Engineer: This site on a GNAT family acetyltransferase from Cribrihabitans marinus mixes charged side chains, greasy patches and exposed backbone. How does a nanobody cover the greasy parts without leaving polar groups unpartnered?

The target: MSSTIVRRLLSTDQRRLAAHFQRLDRHSLHARFGAGISPYRASLYADSVFTAEALVYGAFPDGCLRAVAELRPLPNAWPKRAEAAFSVEPRWQGRGIGDRLMHRVLTVAQNRGIRELHLLCLPGNLRMQNLAQKHRARLHRLPGQVEAHLTRPFPTPFSITQEMAGEYRALADAMFQWRR

The starting nanobody: EVQLQASGGGLVQAGGSLRLSCAASGRTGNLRNMAWFRQAPGKEREFVTAINLNDDSTSYTDSVKGRFTISRDNAKNTVYLEMNSLKPEDTAVYYCATNRSPYGTILTGESYYYYWGQGTQVTVSS

Structure prediction before any mutation:
């Protein structure tokens, strides 16, 4: 019955996010950021990610933050666009956690009126490319990078209800785990 | 939020040099890329060069490799574009731009840059 909690991260989660980036191996950091970045520089990024515009979601399969999705709307983009980026700790990869975060991010983006979602992937990051294509992304190959483009429909009562149900499920799961 | 001021344009003879500046002010924390784009009359705006503010890696469009150099002054939140061996084809309005992308790589599509300076005119006479 125990399930993976997936919830929005807030500024109070800053240390958890920094620790998550510190636990990524070199390959996973490179895949997440698209460039050579030290764990220290990635943890500094975590200190400043929680702006009013950013929407960050995390998965807690064992009570610890093991996977993160960041949705960052682009200001002044018309129609509304956002960038998304994902990271999953190596021991938790290949278990559908990235897919759950993608579902949450796609619903959140729809409910914010975001019409296009872009994911930037390394050409060798087949896991992220495959995840994006599973969700019907179009891939555009550029020198040294791959852009995954996803379109989003307008918000519906169903999509709003889905986001609300996800938030209530996260709260319920957290209360269940707390009882232990 | 972030404000960018581009300066340093002007008129120069072919083969000459110019140095452009882009100063960032306001909320400058966590900027990822600083880039130069240009728009020639009657053409679409195109990527010229960028610098990654985390590791100082750079990218250049092919037509400017070896002639243009991007650099920065960390203390002043300022990025420079040294343009040498200028050609009439380099005539354009040059724009600096930046972003807070969650990625660590240099992005070349203009849609990934959402803070833009006012342009500075560069004119290269033959």

Analyst: Mostly through its CDR3 loop. All structures and outcomes here are computed predictions, with no laboratory measurement behind them. Numbering runs sequentially along each chain, not by an antibody scheme. Every swap is in the binder, and each variant is compared with the incumbent, the best design so far.

Engineer: L107I would impair recognition of the target. True?

Analyst: Not true; predicted recognition stays about steady. Either isomer rests against target Leu120, so the shifted branch seems to matter little. Leucine stays.

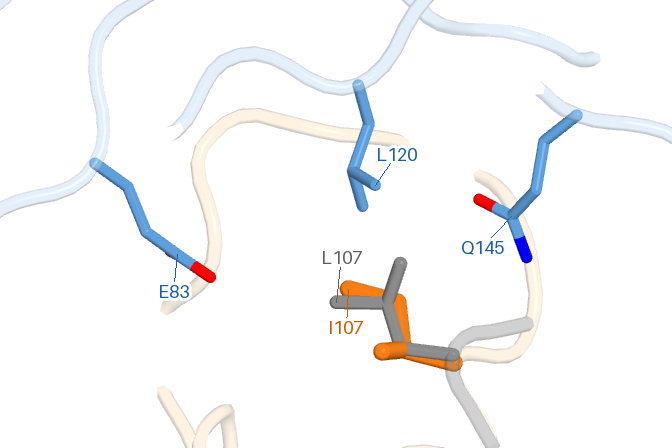
L107I near target Glu83, Leu120 and Gln145, with the old side chain gray, the new one orange and target residues blue. Only one of the repeated predictions is pictured each time, with dashes for its possible hydrogen bonds; the text counts only contacts that most of the models share.

Engineer: Should I expect P102Y to leave binding intact, or change it?

Analyst: Change it, for the worse, the predictions say. Binder Pro102 nestles against target Glu83 and Ala85, its backbone hydrogen-bonding to target Arg32. The tyrosine variant cannot be placed reliably, so crowding is only a guess.

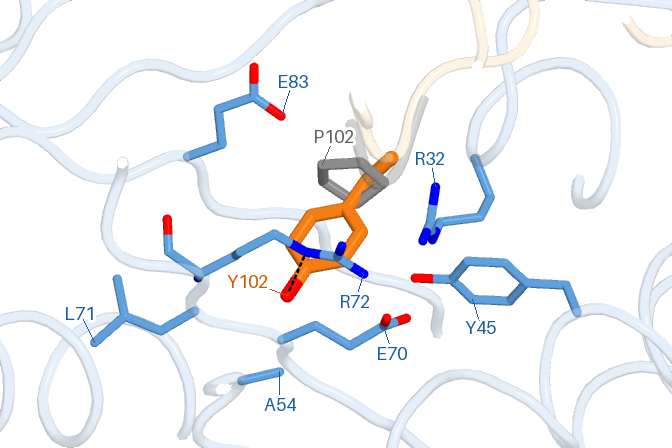
P102Y among target Arg32, Tyr45, Arg72 and Glu83.

Engineer: State how T105F alters the interaction.

Analyst: The modelled interaction is enhanced, giving a new incumbent. Binder Thr105 touches target Gly34 and makes a backbone hydrogen bond with target Phe33. Phenylalanine loses that bond but spreads across target Phe33, Gly34, Leu120, Cys121 and Leu122, plausibly compensating by burying nonpolar surface.

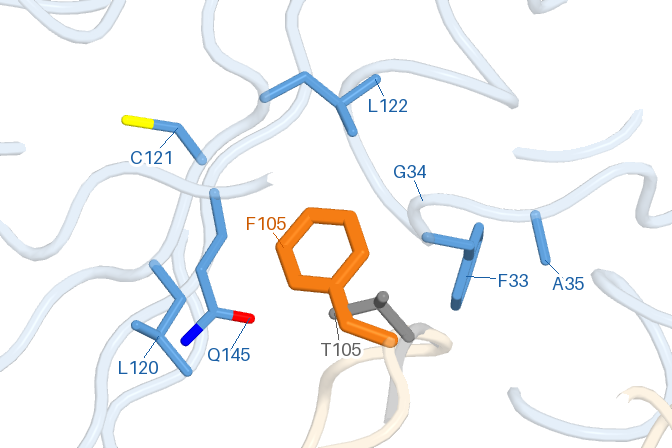
T105F with target Phe33, Gly34, Leu120, Cys121 and Leu122.

Engineer: Will Y103V/Y115W let the binder engage more strongly?

Analyst: No, about as strongly in the model, so neither is kept. Binder Tyr103 hydrogen-bonds to the backbone of target Ala84, His118 and Leu120 and packs widely, while valine retains only contact with Leu120. Either ring at binder position 115 meets target Pro75. The contacts don't explain why those losses cost so little.

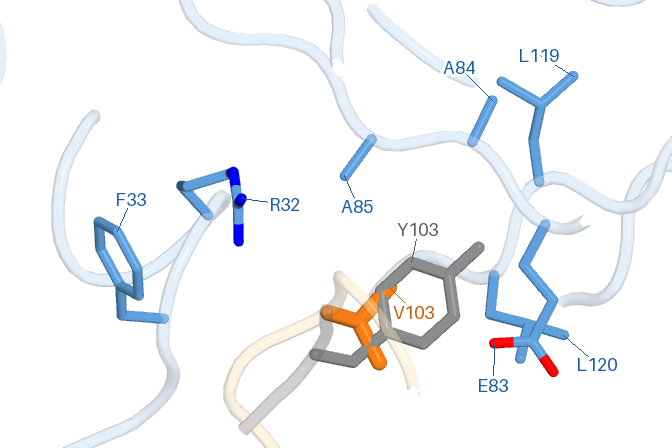
Y103V beside target Glu83, Ala85, Leu119 and Leu120.

Engineer: Y112F would impair recognition. True?

Analyst: True, predicted recognition is impaired. Binder Tyr112 hydrogen-bonds to target His118 and Glu147. Phenylalanine still packs there but lacks the hydroxyl, which may account for the loss in this incumbent.

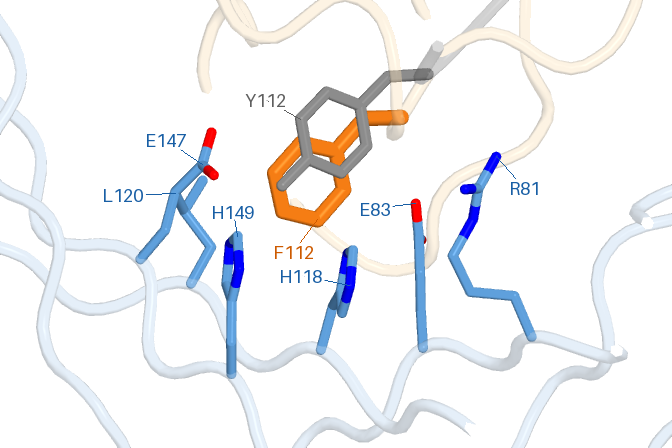
Y112F near target Glu83, His118, Leu120 and Glu147.

Engineer: Should I expect S111D to leave binding intact, or change it?

Analyst: Expect it to stay roughly intact. Binder Ser111 hydrogen-bonds to target Arg81, and aspartate substitutes a salt bridge. That looks like an even trade, so serine remains.

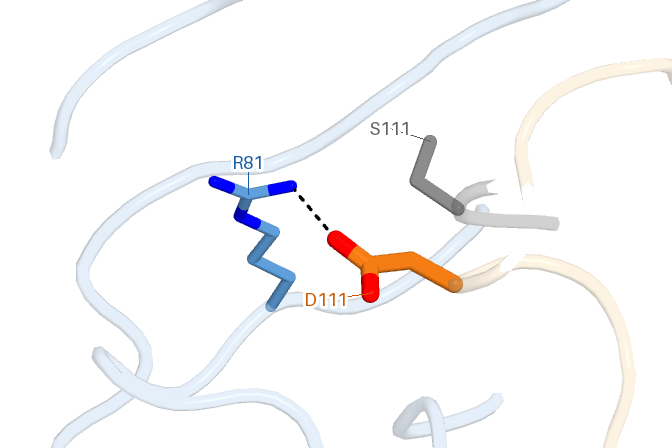
S111D beside target Arg81.

Engineer: State how L107W alters the interaction.

Analyst: The computed interaction is diminished. Binder Leu107 lies on target Leu120, whereas the tryptophan variant has no dependable placement. The indole may be too bulky.

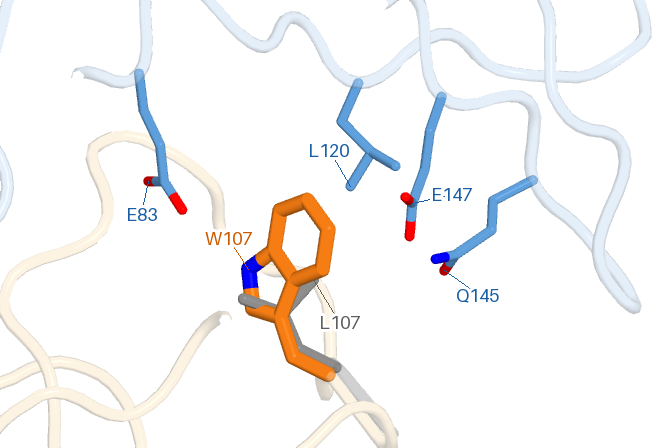
L107W near target Leu120, Gln145 and Glu147.

Engineer: Will L107I/Y114W let the binder engage more strongly?

Analyst: Yes, more strongly by prediction, and both carry forward. Binder Ile107 keeps the contact with target Leu120. Like the tyrosine, binder Trp114 covers target Leu74 and Pro75 and hydrogen-bonds to target Glu83, but it also packs against Glu83 and target Arg72. Since L107I alone is neutral in the starting design, I suspect the broader ring, though it isn't isolated.

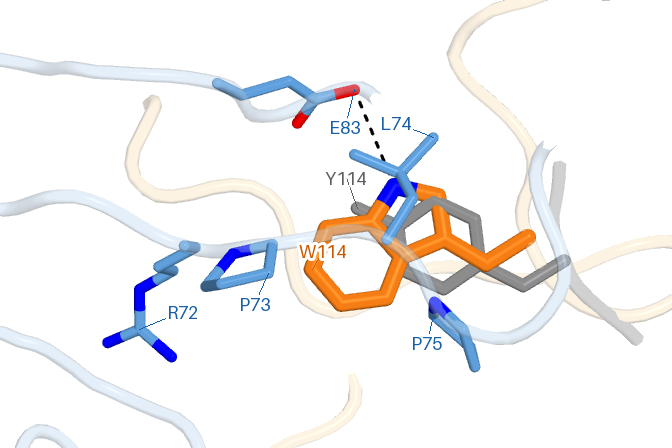
Y114W with target Arg72, Leu74, Pro75 and Glu83.

Engineer: F105G would impair recognition. True?

Analyst: Not true; predicted recognition improves, and this becomes the incumbent. The ring's packing disappears, but binder Gly105 recovers the backbone hydrogen bond with target Phe33, and binder Asn54 and Asp55 reach target Ile37 and Gly36. Threonine makes that backbone bond too, so glycine's flexibility may be what helps the loop settle.

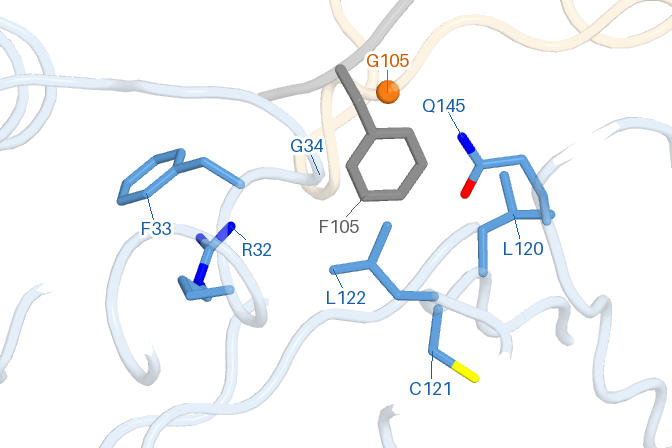
F105G near target Phe33, Gly34, Leu120 and Leu122.

Engineer: Should I expect I106Q to leave binding intact, or change it?

Analyst: Change it, much for the worse, in the model. Binder Ile106 hydrogen-bonds to target Gln145 through its backbone, which glutamine could also do. The variant yields no trustworthy structure, leaving the drop unexplained.

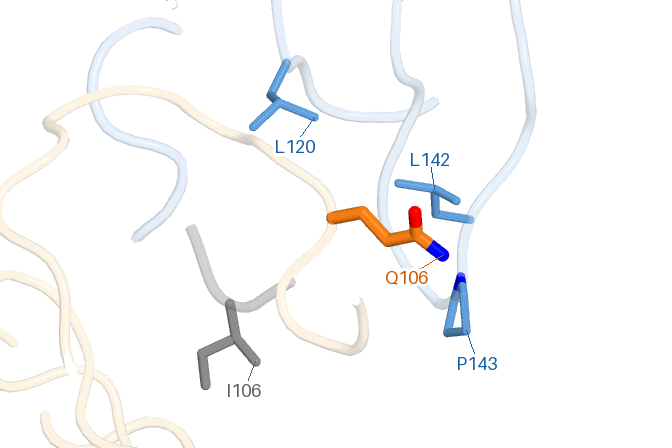
I106Q laid onto the earlier design's pose, near target Leu120, Leu142 and Pro143.

Engineer: State how I107P/S111D alters the interaction.

Analyst: The predicted interaction is diminished. Binder Pro107 still meets target Leu120 and binder Asp111 forms a salt bridge with target Arg81, but binder Asn54 and Asp55 lose their contacts. With S111D neutral in an earlier incumbent, proline's constraint on the backbone is the likelier cause.

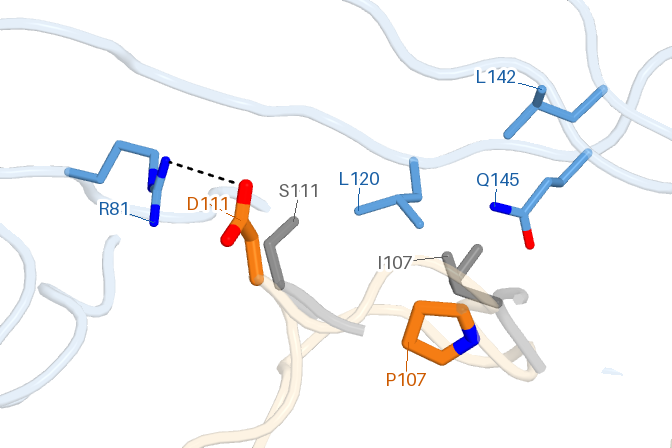
I107P/S111D with target Arg81, Leu120, Leu142 and Gln145.

Engineer: Will Y112D let the binder engage more strongly?

Analyst: No, far less strongly, as modelled. Aspartate keeps a hydrogen bond to target His118, loses the one to target Glu147, and puts negative charge beside both Glu147 and target Glu83. Repulsion probably compounds the loss of the ring.

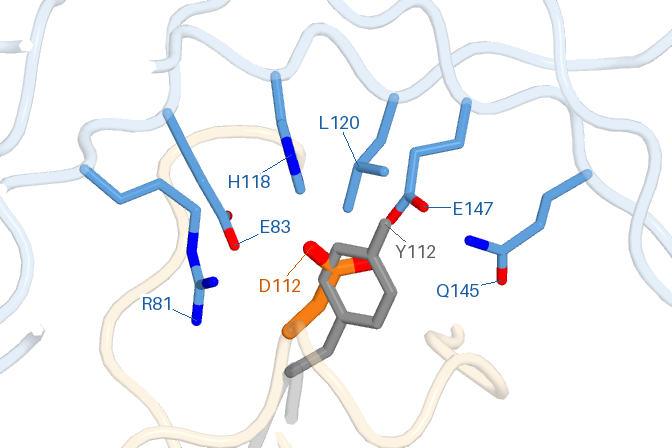
Y112D among target Glu83, His118, Leu120 and Glu147.

Engineer: R32V, in CDR1, would impair recognition. True?

Analyst: True, recognition is predicted to suffer. The binder's Arg32 leans on target Tyr45, while valine makes no lasting contact, presumably because it is too short.

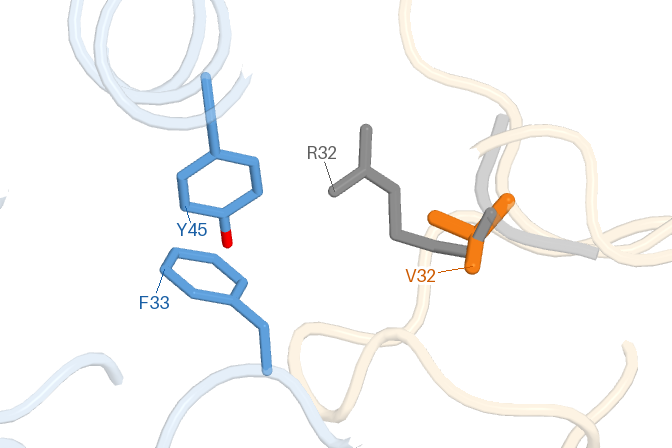
R32V near target Phe33 and Tyr45.

Engineer: Should I expect G104F/Y112F to leave binding intact, or change it?

Analyst: Expect a change for the better, and both swaps join the incumbent. Binder Gly104 only grazes target Phe33. Binder Phe104 forms a backbone hydrogen bond with it and packs against target Phe33, Ile37 and Tyr45. Binder Phe112 gives up the tyrosine's hydrogen bonds but adds contact with target Leu119. Y112F alone is unfavorable in an earlier incumbent, which suggests that covering the nonpolar patch drives the gain, although G104F is not tried separately.

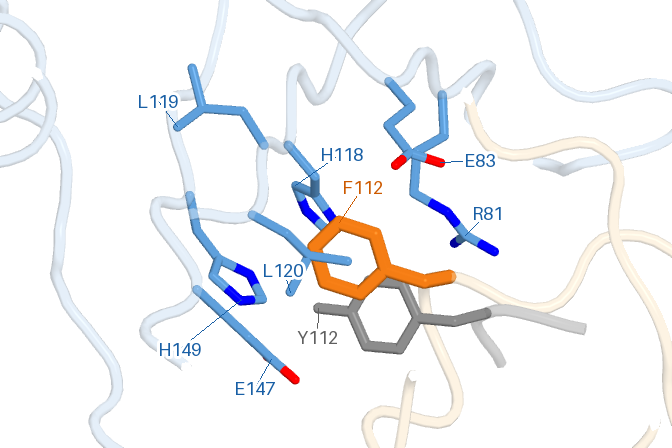
Y112F with target Glu83, His118, Leu119, Leu120 and Glu147.

Engineer: State how Y103R alters the interaction.

Analyst: The modelled interaction is diminished. Binder Tyr103 now lies against target Phe33, Gly34, Leu120 and Cys121. Arginine hydrogen-bonds to the backbone of target Ala31, Arg32 and Leu120 but drops the Gly34 and Cys121 contacts. Valine's earlier tolerance, in a paired swap, hints that burying a charge matters more than losing the ring.

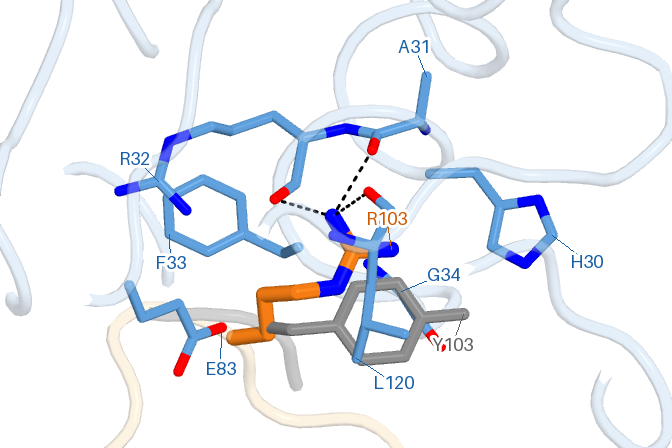
Y103R near target Ala31, Arg32, Phe33 and Leu120.

Engineer: Will S101M/I106V let the binder engage more strongly?

Analyst: No, predicted engagement is far weaker. Binder Ser101 hydrogen-bonds to target Glu83, while methionine merely packs against it and target Leu120. Binder Val106 retains the backbone bond to target Gln145, and binder Ser111 loses its bonds to target Arg81 and His118. Depriving the carboxylate of a partner is a plausible cause, but the swaps can't be separated.

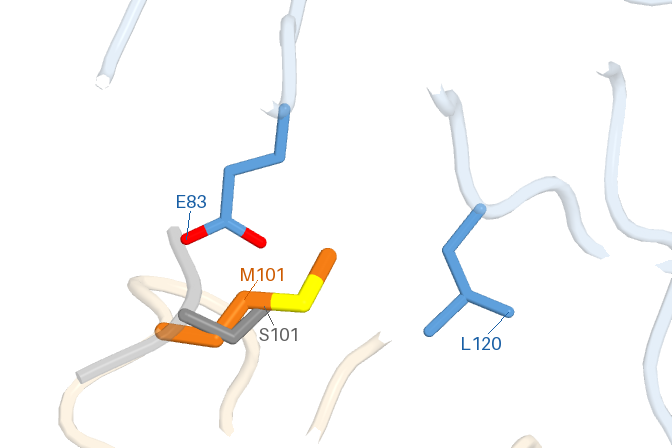
S101M beside target Glu83 and Leu120.

Engineer: P102W would impair recognition. True?

Analyst: True, and severely, by prediction. Tryptophan keeps proline's contacts and adds packing against target Arg32, Tyr45 and Ala84, so more contact need not mean a better fit. With tyrosine also unfavorable, I infer that the loop benefits from proline's compactness or rigidity.

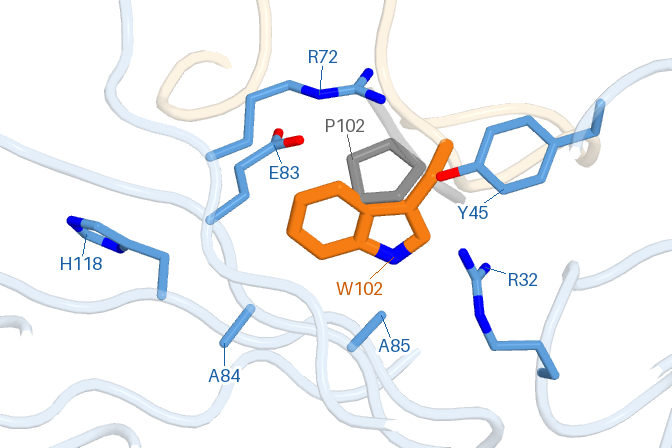
P102W among target Arg32, Tyr45, Arg72, Glu83 and Ala85.

Engineer: Should I expect W114I to leave binding intact, or change it?

Analyst: The computed change is for the worse. Isoleucine still touches target Leu74 and Pro75 but misses target Arg72, and binder Tyr115 loses its contact with Pro75. A broad, flat ring seems to span this surface better.

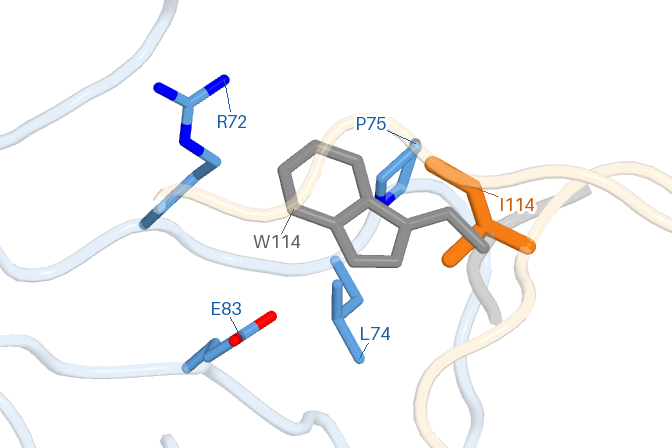
W114I with target Arg72, Leu74, Pro75 and Glu83.

Engineer: Which design comes out best overall?

Analyst: The one carrying G104F/T105G/L107I/Y112F/Y114W. Its predicted binding is far better than the starting design's, and its interface is modelled with confidence.

Its sequence: EVQLQASGGGLVQAGGSLRLSCAASGRTGNLRNMAWFRQAPGKEREFVTAINLNDDSTSYTDSVKGRFTISRDNAKNTVYLEMNSLKPEDTAVYYCATNRSPYFGIITGESFYWYWGQGTQVTVSS

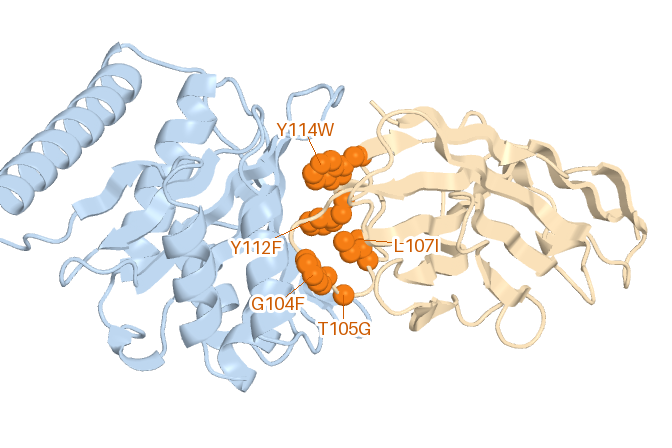
The whole final complex, with the target pale blue, the binder pale orange and side chains that differ from the start as orange spheres.

Engineer: What does this target want from a binder?

Analyst: The predictions favor a CDR3 that places aromatic rings on nonpolar patches: binder Phe104 against target Phe33, Ile37 and Tyr45, binder Trp114 across target Arg72, Leu74 and Pro75, and a ring at binder position 112 over target His118 and Leu120. They favor small residues alongside, with binder Ser101 hydrogen-bonding to target Glu83, Pro102 kept compact and Gly105 pairing with the backbone of target Phe33. In the binder, they also support keeping Tyr103, Ile106 and Arg32, with leucine or isoleucine at 107.

They disfavor large rings at binder positions 102 and 107, arginine at 103, glutamine at 106, and probably methionine at 101 and proline at 107. Negative charge appears tolerated at 111, beside target Arg81, but is strongly disfavored at 112, next to target Glu83 and Glu147.